# Substitutions in an antibody Fv designed against a Gnk2-homologous domain

Target sequence: FENRFYLYNVKNVSDPSTFNSQTKALLTELTKKATTRDNQKLFATGEKNIGKNKLYGLVQCTRDLKSITCKACLNGIIGELPNCCDGKEGGRVVGGSCNFRYEIYPF

Starting Fv sequence: VH: EVQLVESGAEVKKPGSSVKVSCKASGYTFSESNVHWVRQAPGQGLEWMGGIDLDLDEPHYAQKFQGRVTITADESTSTAYMELSSLRSEDTAVYYCARLNSNGRVTFDVWGQGTTVTVSS VL: QSALTQPASVSGSLGQSVTISCTGTSSNIGRYDSVSWYQQHPGKAPNLMIYETTRQSGVSNRFSGSKSGNTASLTISGLQAEDEADYYCSSDAERNSFVFGGGTKLTVL

Folding the sequences together gives this model.
């Protein structure tokens, strides 16, 4: 059973293809950081320059997940980017056991 | 379209080592981890280990810790499993399998299996 | 022992239903672990059938999965001759490891 909440910034970016690709890349990298053998928090934040903007990201799993199930959960909701957040300056997907957020401002 | 193709059958003597290869095609190799599962004649499936390609982190079943080494070569999209100090009990079919970690945790694609026979 | 327990064999007649159980502990099948089911015909590699309650693409709706407490179940309705195979459950375990059940031989009478 799956409960998901989608929140997005209504402002559109000028180059959706590049922005979407870079957003996926950042969140994927943060998923790696959150699920390393040494990371017991199942949580990571980071940033990435995109042209004149800076992209900020966060990924997080509930503490009851294992690293491998956290990675699976995050990969699953990152796959929702085209549905939730195509070309949007910010977005968040909240699943039952994990969530991500990205914005072009620090949060 | 996704395929895992393993190396050919091996006949080995006790005390030697065997290295089985698993060549992947039809998907981006670095995005899905390869794991190894063996099956002795008439027996069930036994997980041996796998490698997290993103982190270059191997994970081994305790039973095989110290005898198994799992590696990958991203440039050739090939995973390897090496088992040392072979015994007759290591006679088995060795499968590689892709772990799908996209919203689920499943072995969704399997190699054809490599028969390793250990006999004196 | 952290192994998953399956019956060694089950049997059923053509057209009937059978259920294969897979029992673990709260540390493997319980709240935190994900269960999948594999079918293996003689001389072939295992084939993924079901993850939790979701069938893989191309798998007949005669196959269904369920879980209650520490027990997962695979139910096959309308048994056909080609269903005769070995069936394995699997779950993730501690330290990014996996376990398989001992396997169940299904005989179609």
């Amino acid at each position: 059973f799956e409960n998901r909440f989608y929140l997005y910034n209504v402002k559109n970016v000028s180059d959706p293809s590049t922005f979407n690709s870079q957003t996926k890349a950042l969140l994927t990298e943060l998923t790696k950081k959150a699920t390393t053998r040494d990371n017991q928090k199942l949580f990571a934040t980071g940033e990435k320059n995109i042209g004149k903007n800076k992209l900020y990201g966060l990924v997080q799993c509930t503490r009851d997940l294992k690293s491998i199930t956290c990675k699976a959960c995050l990969n699953g909701i990152i796959g929702e980017l085209p549905n939730c957040c195509d070309g949007k300056e910010g977005g968040r997907v909240v699943g039952g056991s994990c969530n991500f957020r990205y914005e072009i401002y620090p949060f | 379209e996704v395929q895992l193709v393993e190396s050919g059958a091996e006949v080995k003597k006790p005390g030697s080592s065997v290295k089985v290869s698993c060549k992947a095609s039809g998907y981006t190799f670095s995005e899905s981890n390869v794991h190894w599962v063996r099956q002795a004649p008439g027996q069930g499936l036994e997980w041996m280990g796998g490698i997290d390609l993103d982190l270059d982190e191997p994970h081994y079943a305790q039973k095989f810790q110290g005898r198994v080494t799992i590696t990958a070569d991203e440039s050739t999209s090939t995973a390897y499993m090496e088992l040392s100090s072979l015994r007759s009990e290591d006679t088995a079919v060795y499968y590689c399998a892709r772990l799908n970690s996209n919203g689920r945790v499943t072995f969704d694609v399997w190699g054809q299996g490599t028969t390793v026979t250990v006999s004196s | 022992q952290s192994a998953l327990t399956q019956p060694a064999s089950v049997s059923g007649s053509l057209g009937q239903s059978v259920t294969i159980s897979c029992t673990g502990t709260s540390s493997n099948i319980g709240r935190y672990d994900s269960v999948s089911w594999y079918q293996q015909h003689p001389g072939k590699a295992p084939n993924l059938m079901i993850y939790e309650t979701t069938r893989q693409s191309g798998v007949s709706n005669r196959f269904s999965g369920s879980k209650s407490g520490n027990t997962a179940s695979l139910t096959i309705s309308g048994l056909q001759a080609e269903d005769e195979a070995d069936y394995y459950c699997s779950s993730d375990a501690e330290r990014n490891s996996f376990v398989f059940g001992g396997g169940t031989k299904l005989t179609v009478l």

The target was the Gnk2-homologous domain of Arabidopsis thaliana cysteine-rich repeat secretory protein 38. Its site comprised helical residues Lys32, Thr35, Ser67, Ile68, Thr69, Lys71, Ala72, Asn75 and Gly76, and loop residues Thr36, Arg37, Asp64 and Lys66. Numbering was sequential along each chain.

All structures and effects came from comparing computationally predicted interfaces, and none was measured. Each trial modified, and was compared with, the best design so far, termed the template.

## The heavy-chain loops and light-chain rim

Trial 1 combined heavy-chain p.Asp52Tyr with light-chain p.Tyr32Phe + p.Phe98Ala. Asp52 had formed a salt bridge with target Lys71, Tyr32 had grazed target Thr69, and Phe98 had rested against target Ile68. The binder bearing these substitutions was predicted to greatly underperform the template. No reliable pose emerged; removing both a charge pair and hydrophobic cover plausibly contributed.

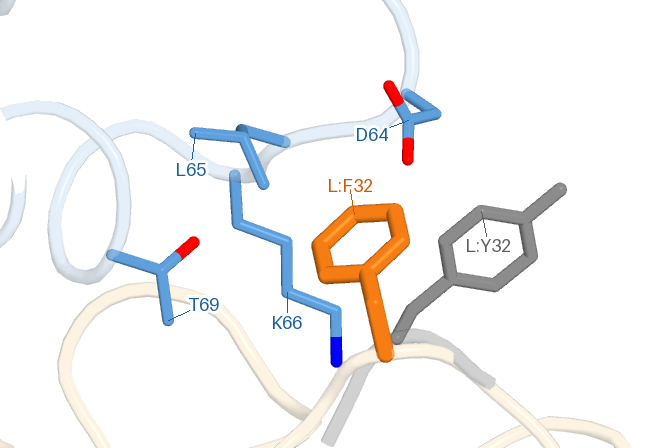
Light-chain p.Tyr32Phe overlaid on the template pose, with the old side chain gray, the new orange, and target Asp64, Leu65, Lys66 and Thr69 blue. Dashes in these pictures mark polar contacts in a single prediction; the description keeps to bonds found in a majority of the models.

Trial 2 paired heavy-chain p.Val105Ser with light-chain p.Ser27Glu. Val105 had packed against target Thr69, and Ser27 had brushed target Lys66. Carrying both, the modelled complex appeared far less stable than the template. Its geometry was uncertain, but serine may have offered too little nonpolar surface.

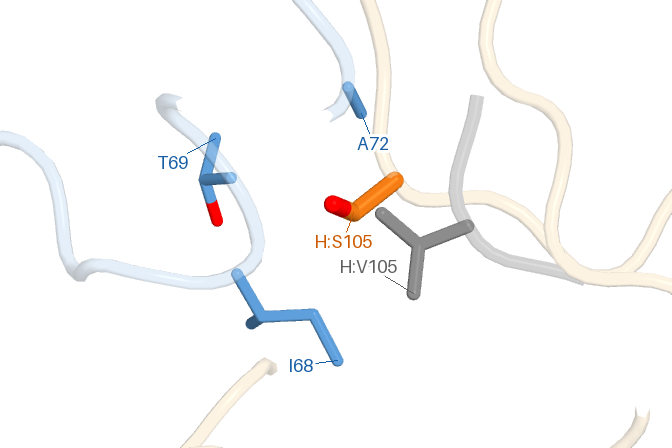
Heavy-chain p.Val105Ser with target Ile68, Thr69 and Ala72.

Trial 3 introduced heavy-chain p.Asp52Glu + p.Ser101Phe + p.Gly103Val. Asp52 had paired with target Lys71, Ser101 had contacted target Ala72 and Asn75, and Gly103 had shared a backbone hydrogen bond with that alanine. Against the template, the variant was predicted to lose on binding. It could not be placed confidently; larger side chains perhaps crowded the helix.

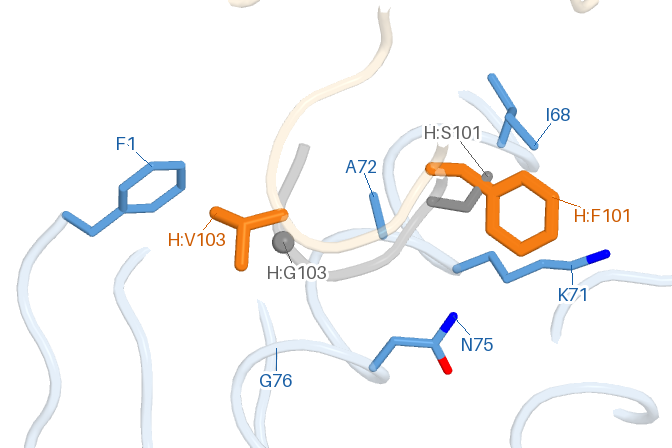
Heavy-chain p.Ser101Phe + p.Gly103Val with target Ile68, Lys71, Ala72 and Asn75.

Trial 4 made heavy-chain p.Arg104Glu, where arginine had only skimmed target Ala72. The binder ended up with worse predicted binding and no dependable pose. So marginal a contact did not explain the loss.

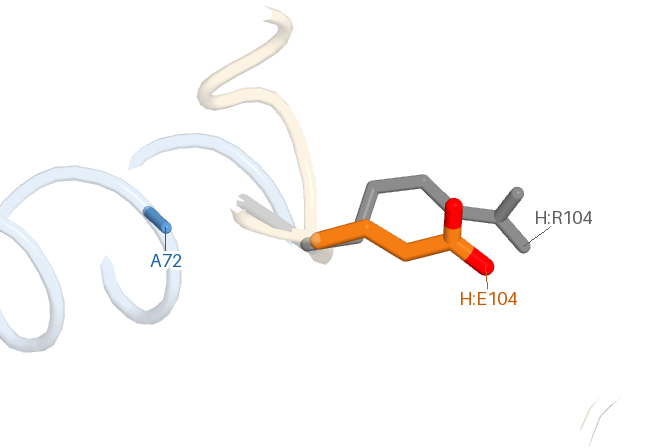
Heavy-chain p.Arg104Glu with target Ala72.

Trial 5 tested heavy-chain p.His59Trp + p.Ser101Phe + p.Val105Met. His59 had hydrogen-bonded to target Arg37, while Ser101 and Val105 had lain against target Ala72 and Thr69, respectively. This binder underperformed the template in the prediction. Its placement was unresolved, and added bulk was one possible cause.

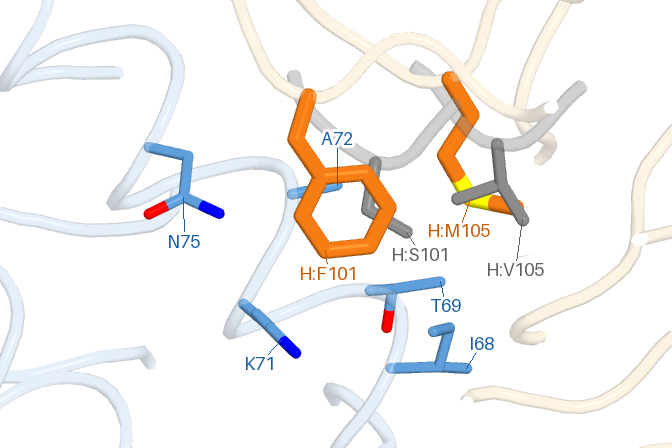
Heavy-chain p.Ser101Phe + p.Val105Met with target Ile68, Thr69, Ala72 and Asn75.

Trial 6 made heavy-chain p.Pro58Gly + p.Asn102Val. The Pro58 backbone had hydrogen-bonded to target Arg37, and Asn102 had lightly touched target Ala72, Asn75 and Gly76. The computed complex appeared less stable than the template. Contacts could not be assigned, though glycine may have loosened CDR-H2.

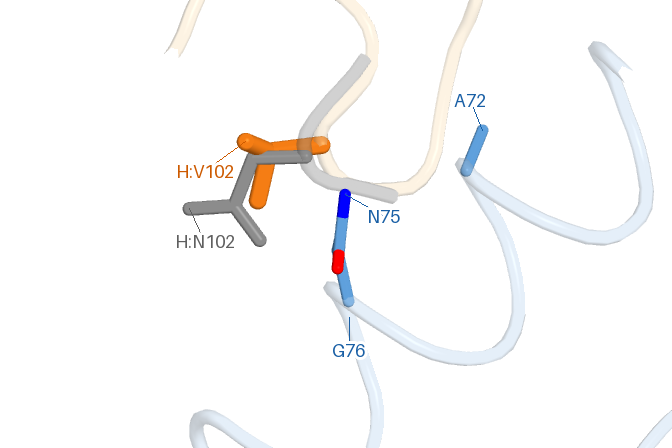
Heavy-chain p.Asn102Val with target Ala72, Asn75 and Gly76.

## Target Lys66 and the adjoining helix

Trial 7 introduced light-chain p.Asp33Ser at a CDR-L1 position without steady target contact. Against the template, it was predicted to roughly tie on binding and was not retained. Ser33 hydrogen-bonded to target Lys66, perhaps merely replacing bonds to water.

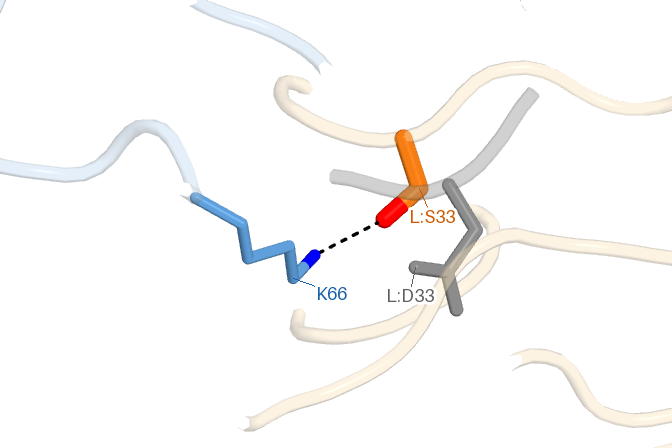
Light-chain p.Asp33Ser with target Lys66.

Trial 8 combined heavy-chain p.Ser101Leu + p.Asn102Thr with light-chain p.Glu94Asp. Ser101 had contacted target Ala72 and Asn75, Asn102 had grazed the same stretch, and Glu94 had brushed target Lys66. The binder ended up with far better predicted binding and became the template. Leu101 kept its backbone hydrogen bond to target Asn75 and packed against both Ala72 and Ile68, while the other substituted residues stayed peripheral. Light-chain Asp92 also gained packing against target Ile68, although light-chain Asn96 lost its hydrogen bond there. Better burial of the isoleucine was a plausible reason, but no substitution was isolated.

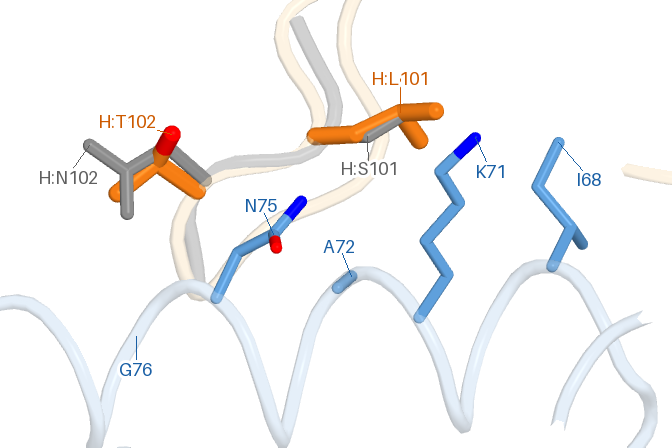
Heavy-chain p.Ser101Leu + p.Asn102Thr with target Ile68, Ala72, Asn75 and Gly76.

Trial 9 tested light-chain p.Asp92Asn in CDR-L3. Asp92 had met target Lys66 through a salt bridge and a backbone hydrogen bond, and had lain against target Ile68. The binder was predicted to perform like the template, which was kept. Only the backbone bond remained, suggesting that the salt bridge was dispensable.

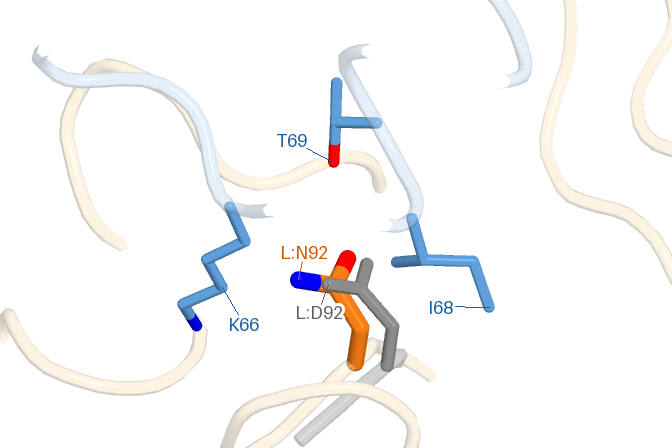
Light-chain p.Asp92Asn with target Lys66, Ile68 and Thr69.

Trial 10 joined heavy-chain p.Asp52Leu + p.Leu101Tyr to light-chain p.Asn28Pro. Asp52 had paired with target Lys71, Leu101 had covered target Ile68 and Ala72, and Asn28 had skimmed target Lys66. The modelled complex appeared far less stable than the template. With no trustworthy pose, lost charge, aromatic bulk and proline strain all remained possible causes.

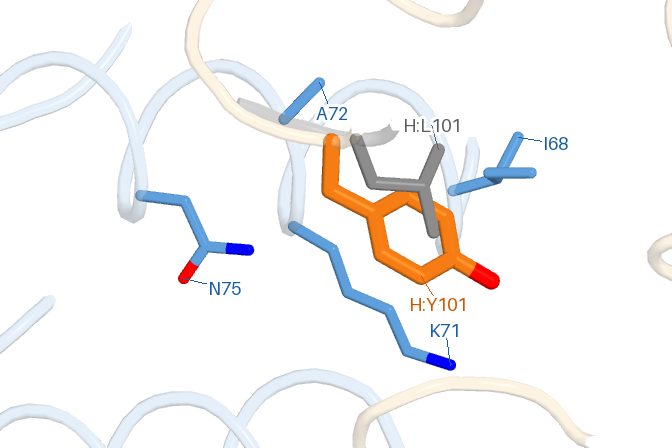
Heavy-chain p.Leu101Tyr with target Ile68, Lys71, Ala72 and Asn75.

Trial 11 paired heavy-chain p.Thr102Tyr with light-chain p.Asp92Val. Thr102 had scarcely reached target Ala72, Asn75 and Gly76, while Asp92 had engaged target Lys66 and Ile68. The pair was predicted to win on binding and was carried forward. Tyr102 settled against target Asn75, and Val92 kept its backbone bond while packing against target Lys66 and Ile68. Heavy-chain Glu57 and light-chain Asn96 gained hydrogen bonds to target Arg37 and Ser67, respectively. Broader packing at either substituted position may have helped.

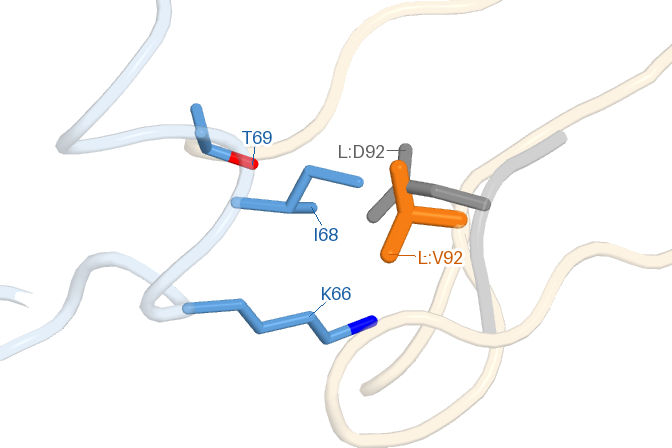
Light-chain p.Asp92Val with target Lys66, Ile68 and Thr69.

## CDR-H2 and the target Arg37 loop

Trial 12 introduced heavy-chain p.Leu55Pro + p.Leu99Pro. Leu55 had rested on target Lys32 and Thr36, and Leu99 had grazed target Ile68. The binder ended up with far worse predicted binding and no settled pose. Proline restricts the backbone and lacks an amide hydrogen, so either loop may have been distorted.

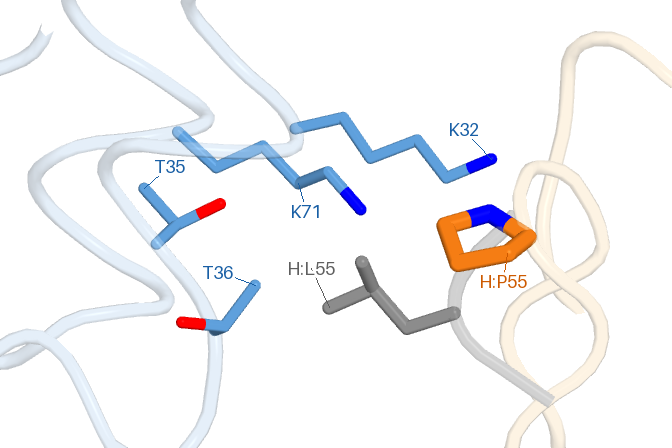
Heavy-chain p.Leu55Pro overlaid on the template pose, with target Lys32, Thr35, Thr36 and Lys71.

Trial 13 combined heavy-chain p.Glu57Thr with light-chain p.Tyr32Asn + p.Val92Trp. Glu57 had engaged target Arg37, Tyr32 had contacted target Asp64, and Val92 had covered target Lys66 and Ile68. This binder was predicted to greatly underperform the template. Thr57 hardly reached the arginine, Asn32 left the aspartate, and Trp92 kept its backbone bond but packed only against the isoleucine. Heavy-chain Leu55 also lost its packing, suggesting a poorer fit across both chains.

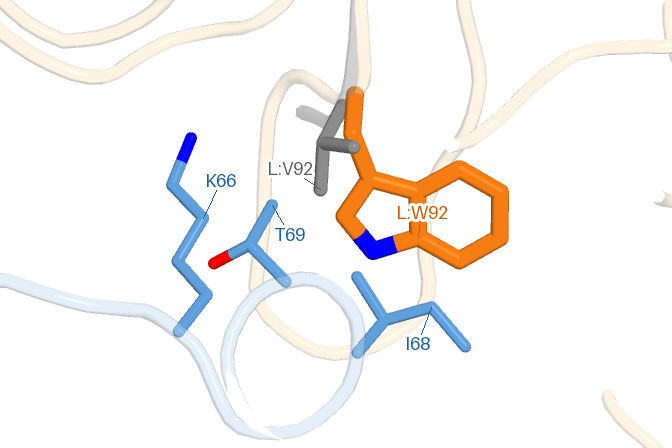
Light-chain p.Val92Trp with target Lys66, Ile68 and Thr69.

Trial 14 made heavy-chain p.Pro58Thr, where the backbone had hydrogen-bonded to target Arg37. Carrying it, the modelled complex appeared more stable, and the variant became the template. That bond persisted, while heavy-chain Glu57 and Leu99 gained packing against target Thr36 and Ile68, respectively; light-chain Asp33 lost packing against target Lys66. Threonine may have let the loop adjust without the looseness of glycine.

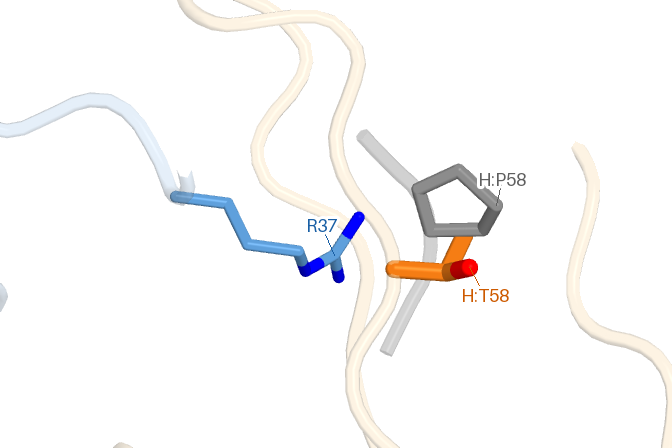
Heavy-chain p.Pro58Thr with target Arg37.

Trial 15 tested heavy-chain p.Glu57Gln + p.His59Gln + p.Val105Tyr. Glu57 had lain along target Thr36 and Arg37, His59 had brushed that arginine, and Val105 had skimmed target Thr69 and Ala72. Against the template, the variant was predicted to lose heavily on binding. Its pose was uncertain; tyrosine may have been too large, or the CDR-H2 contacts disturbed.

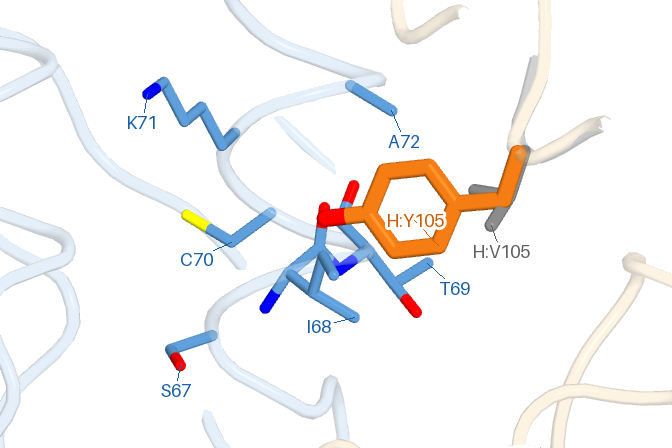
Heavy-chain p.Val105Tyr overlaid on the template pose, with target Ser67 through Ala72.

## The tip of CDR-H3

Trial 16 introduced heavy-chain p.Tyr102His, replacing the ring that lay against target Asn75. The binder ended up with about the same predicted binding, and tyrosine was kept. His102 made the same contact, suggesting that either flat ring sufficed.

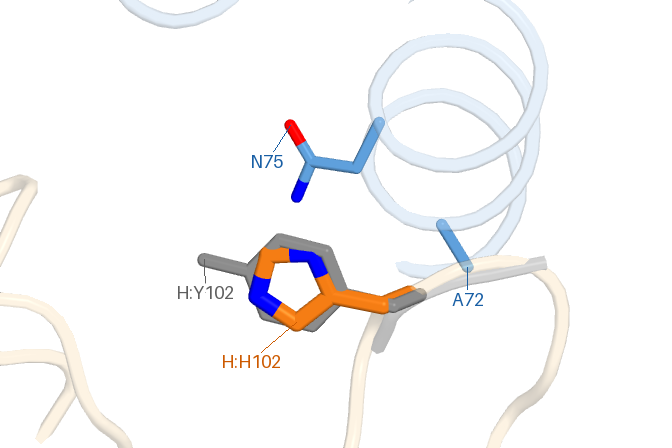
Heavy-chain p.Tyr102His with target Ala72 and Asn75.

Trial 17 replaced the same ring beside target Asn75 through heavy-chain p.Tyr102Asp. This binder greatly underperformed the template in the prediction. The pose shifted, and Asp102 formed a salt bridge with target Lys32. Heavy-chain Asp54 lost its own bridge to that lysine, as did heavy-chain Asp52 with target Lys71. The new charge apparently favored a poorer arrangement, despite some added packing.

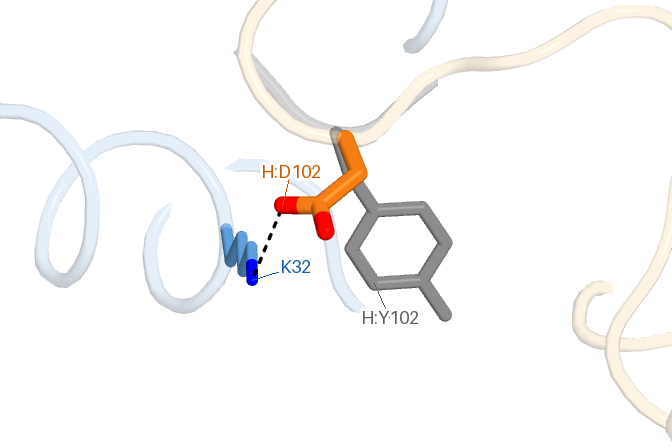
Heavy-chain p.Tyr102Asp with target Lys32, the template binder overlaid on the variant's pose.

Trial 18 made heavy-chain p.Glu57Asp + p.Gly103Lys. Glu57 had contacted target Thr36 and Arg37, and Gly103 had hydrogen-bonded to the target Ala72 backbone. The computed complex appeared less stable than the template. Asp57 traded packing and a hydrogen bond for a salt bridge with target Arg37, while Lys103 kept its backbone bond but approached target Arg4. Shorter reach, charge repulsion or both may have been responsible.

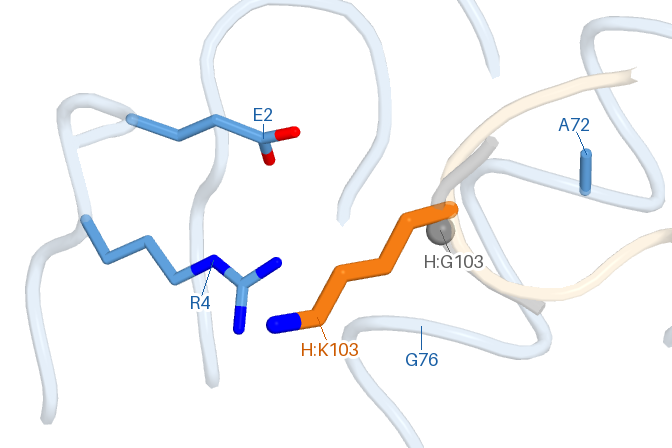
Heavy-chain p.Gly103Lys with target Glu2, Arg4, Ala72 and Gly76.

## The whole interface

The best design came from trial 14, with a confidently modelled interface and far better predicted binding than the start. It carried heavy-chain p.Pro58Thr + p.Ser101Leu + p.Asn102Tyr and light-chain p.Asp92Val + p.Glu94Asp.

Final sequence: VH: EVQLVESGAEVKKPGSSVKVSCKASGYTFSESNVHWVRQAPGQGLEWMGGIDLDLDETHYAQKFQGRVTITADESTSTAYMELSSLRSEDTAVYYCARLNLYGRVTFDVWGQGTTVTVSS VL: QSALTQPASVSGSLGQSVTISCTGTSSNIGRYDSVSWYQQHPGKAPNLMIYETTRQSGVSNRFSGSKSGNTASLTISGLQAEDEADYYCSSVADRNSFVFGGGTKLTVL

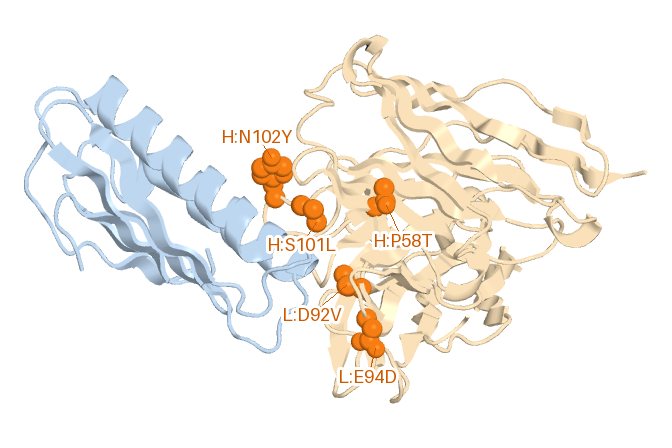
The final complex, with the target pale blue, the binder pale orange, and side chains differing from the start as orange spheres.

The predictions favored hydrophobic cover of target Ile68 by heavy-chain Leu99 and Leu101 and light-chain Val92 and Phe98, with light-chain Asn96 hydrogen-bonding alongside. In the heavy chain, they favored acidic Asp52 and Asp54 facing target Lys71 and Lys32, nonpolar Leu55 beside the latter, and a long Glu57 followed by Thr58 along target Arg37. The preferred CDR-H3 tip had tyrosine or histidine at 102 against target Asn75, then Gly103 bonded to the target backbone.

The predictions disfavored acidic residues at heavy-chain 102 and 104. Less certainly, because these came in combinations, they disfavored replacing heavy-chain Asp52, Glu57, Gly103 or Val105, placing aromatics at heavy-chain 101, and adding loop prolines. At target Lys66, gaining a hydrogen bond or losing a salt bridge made little predicted difference.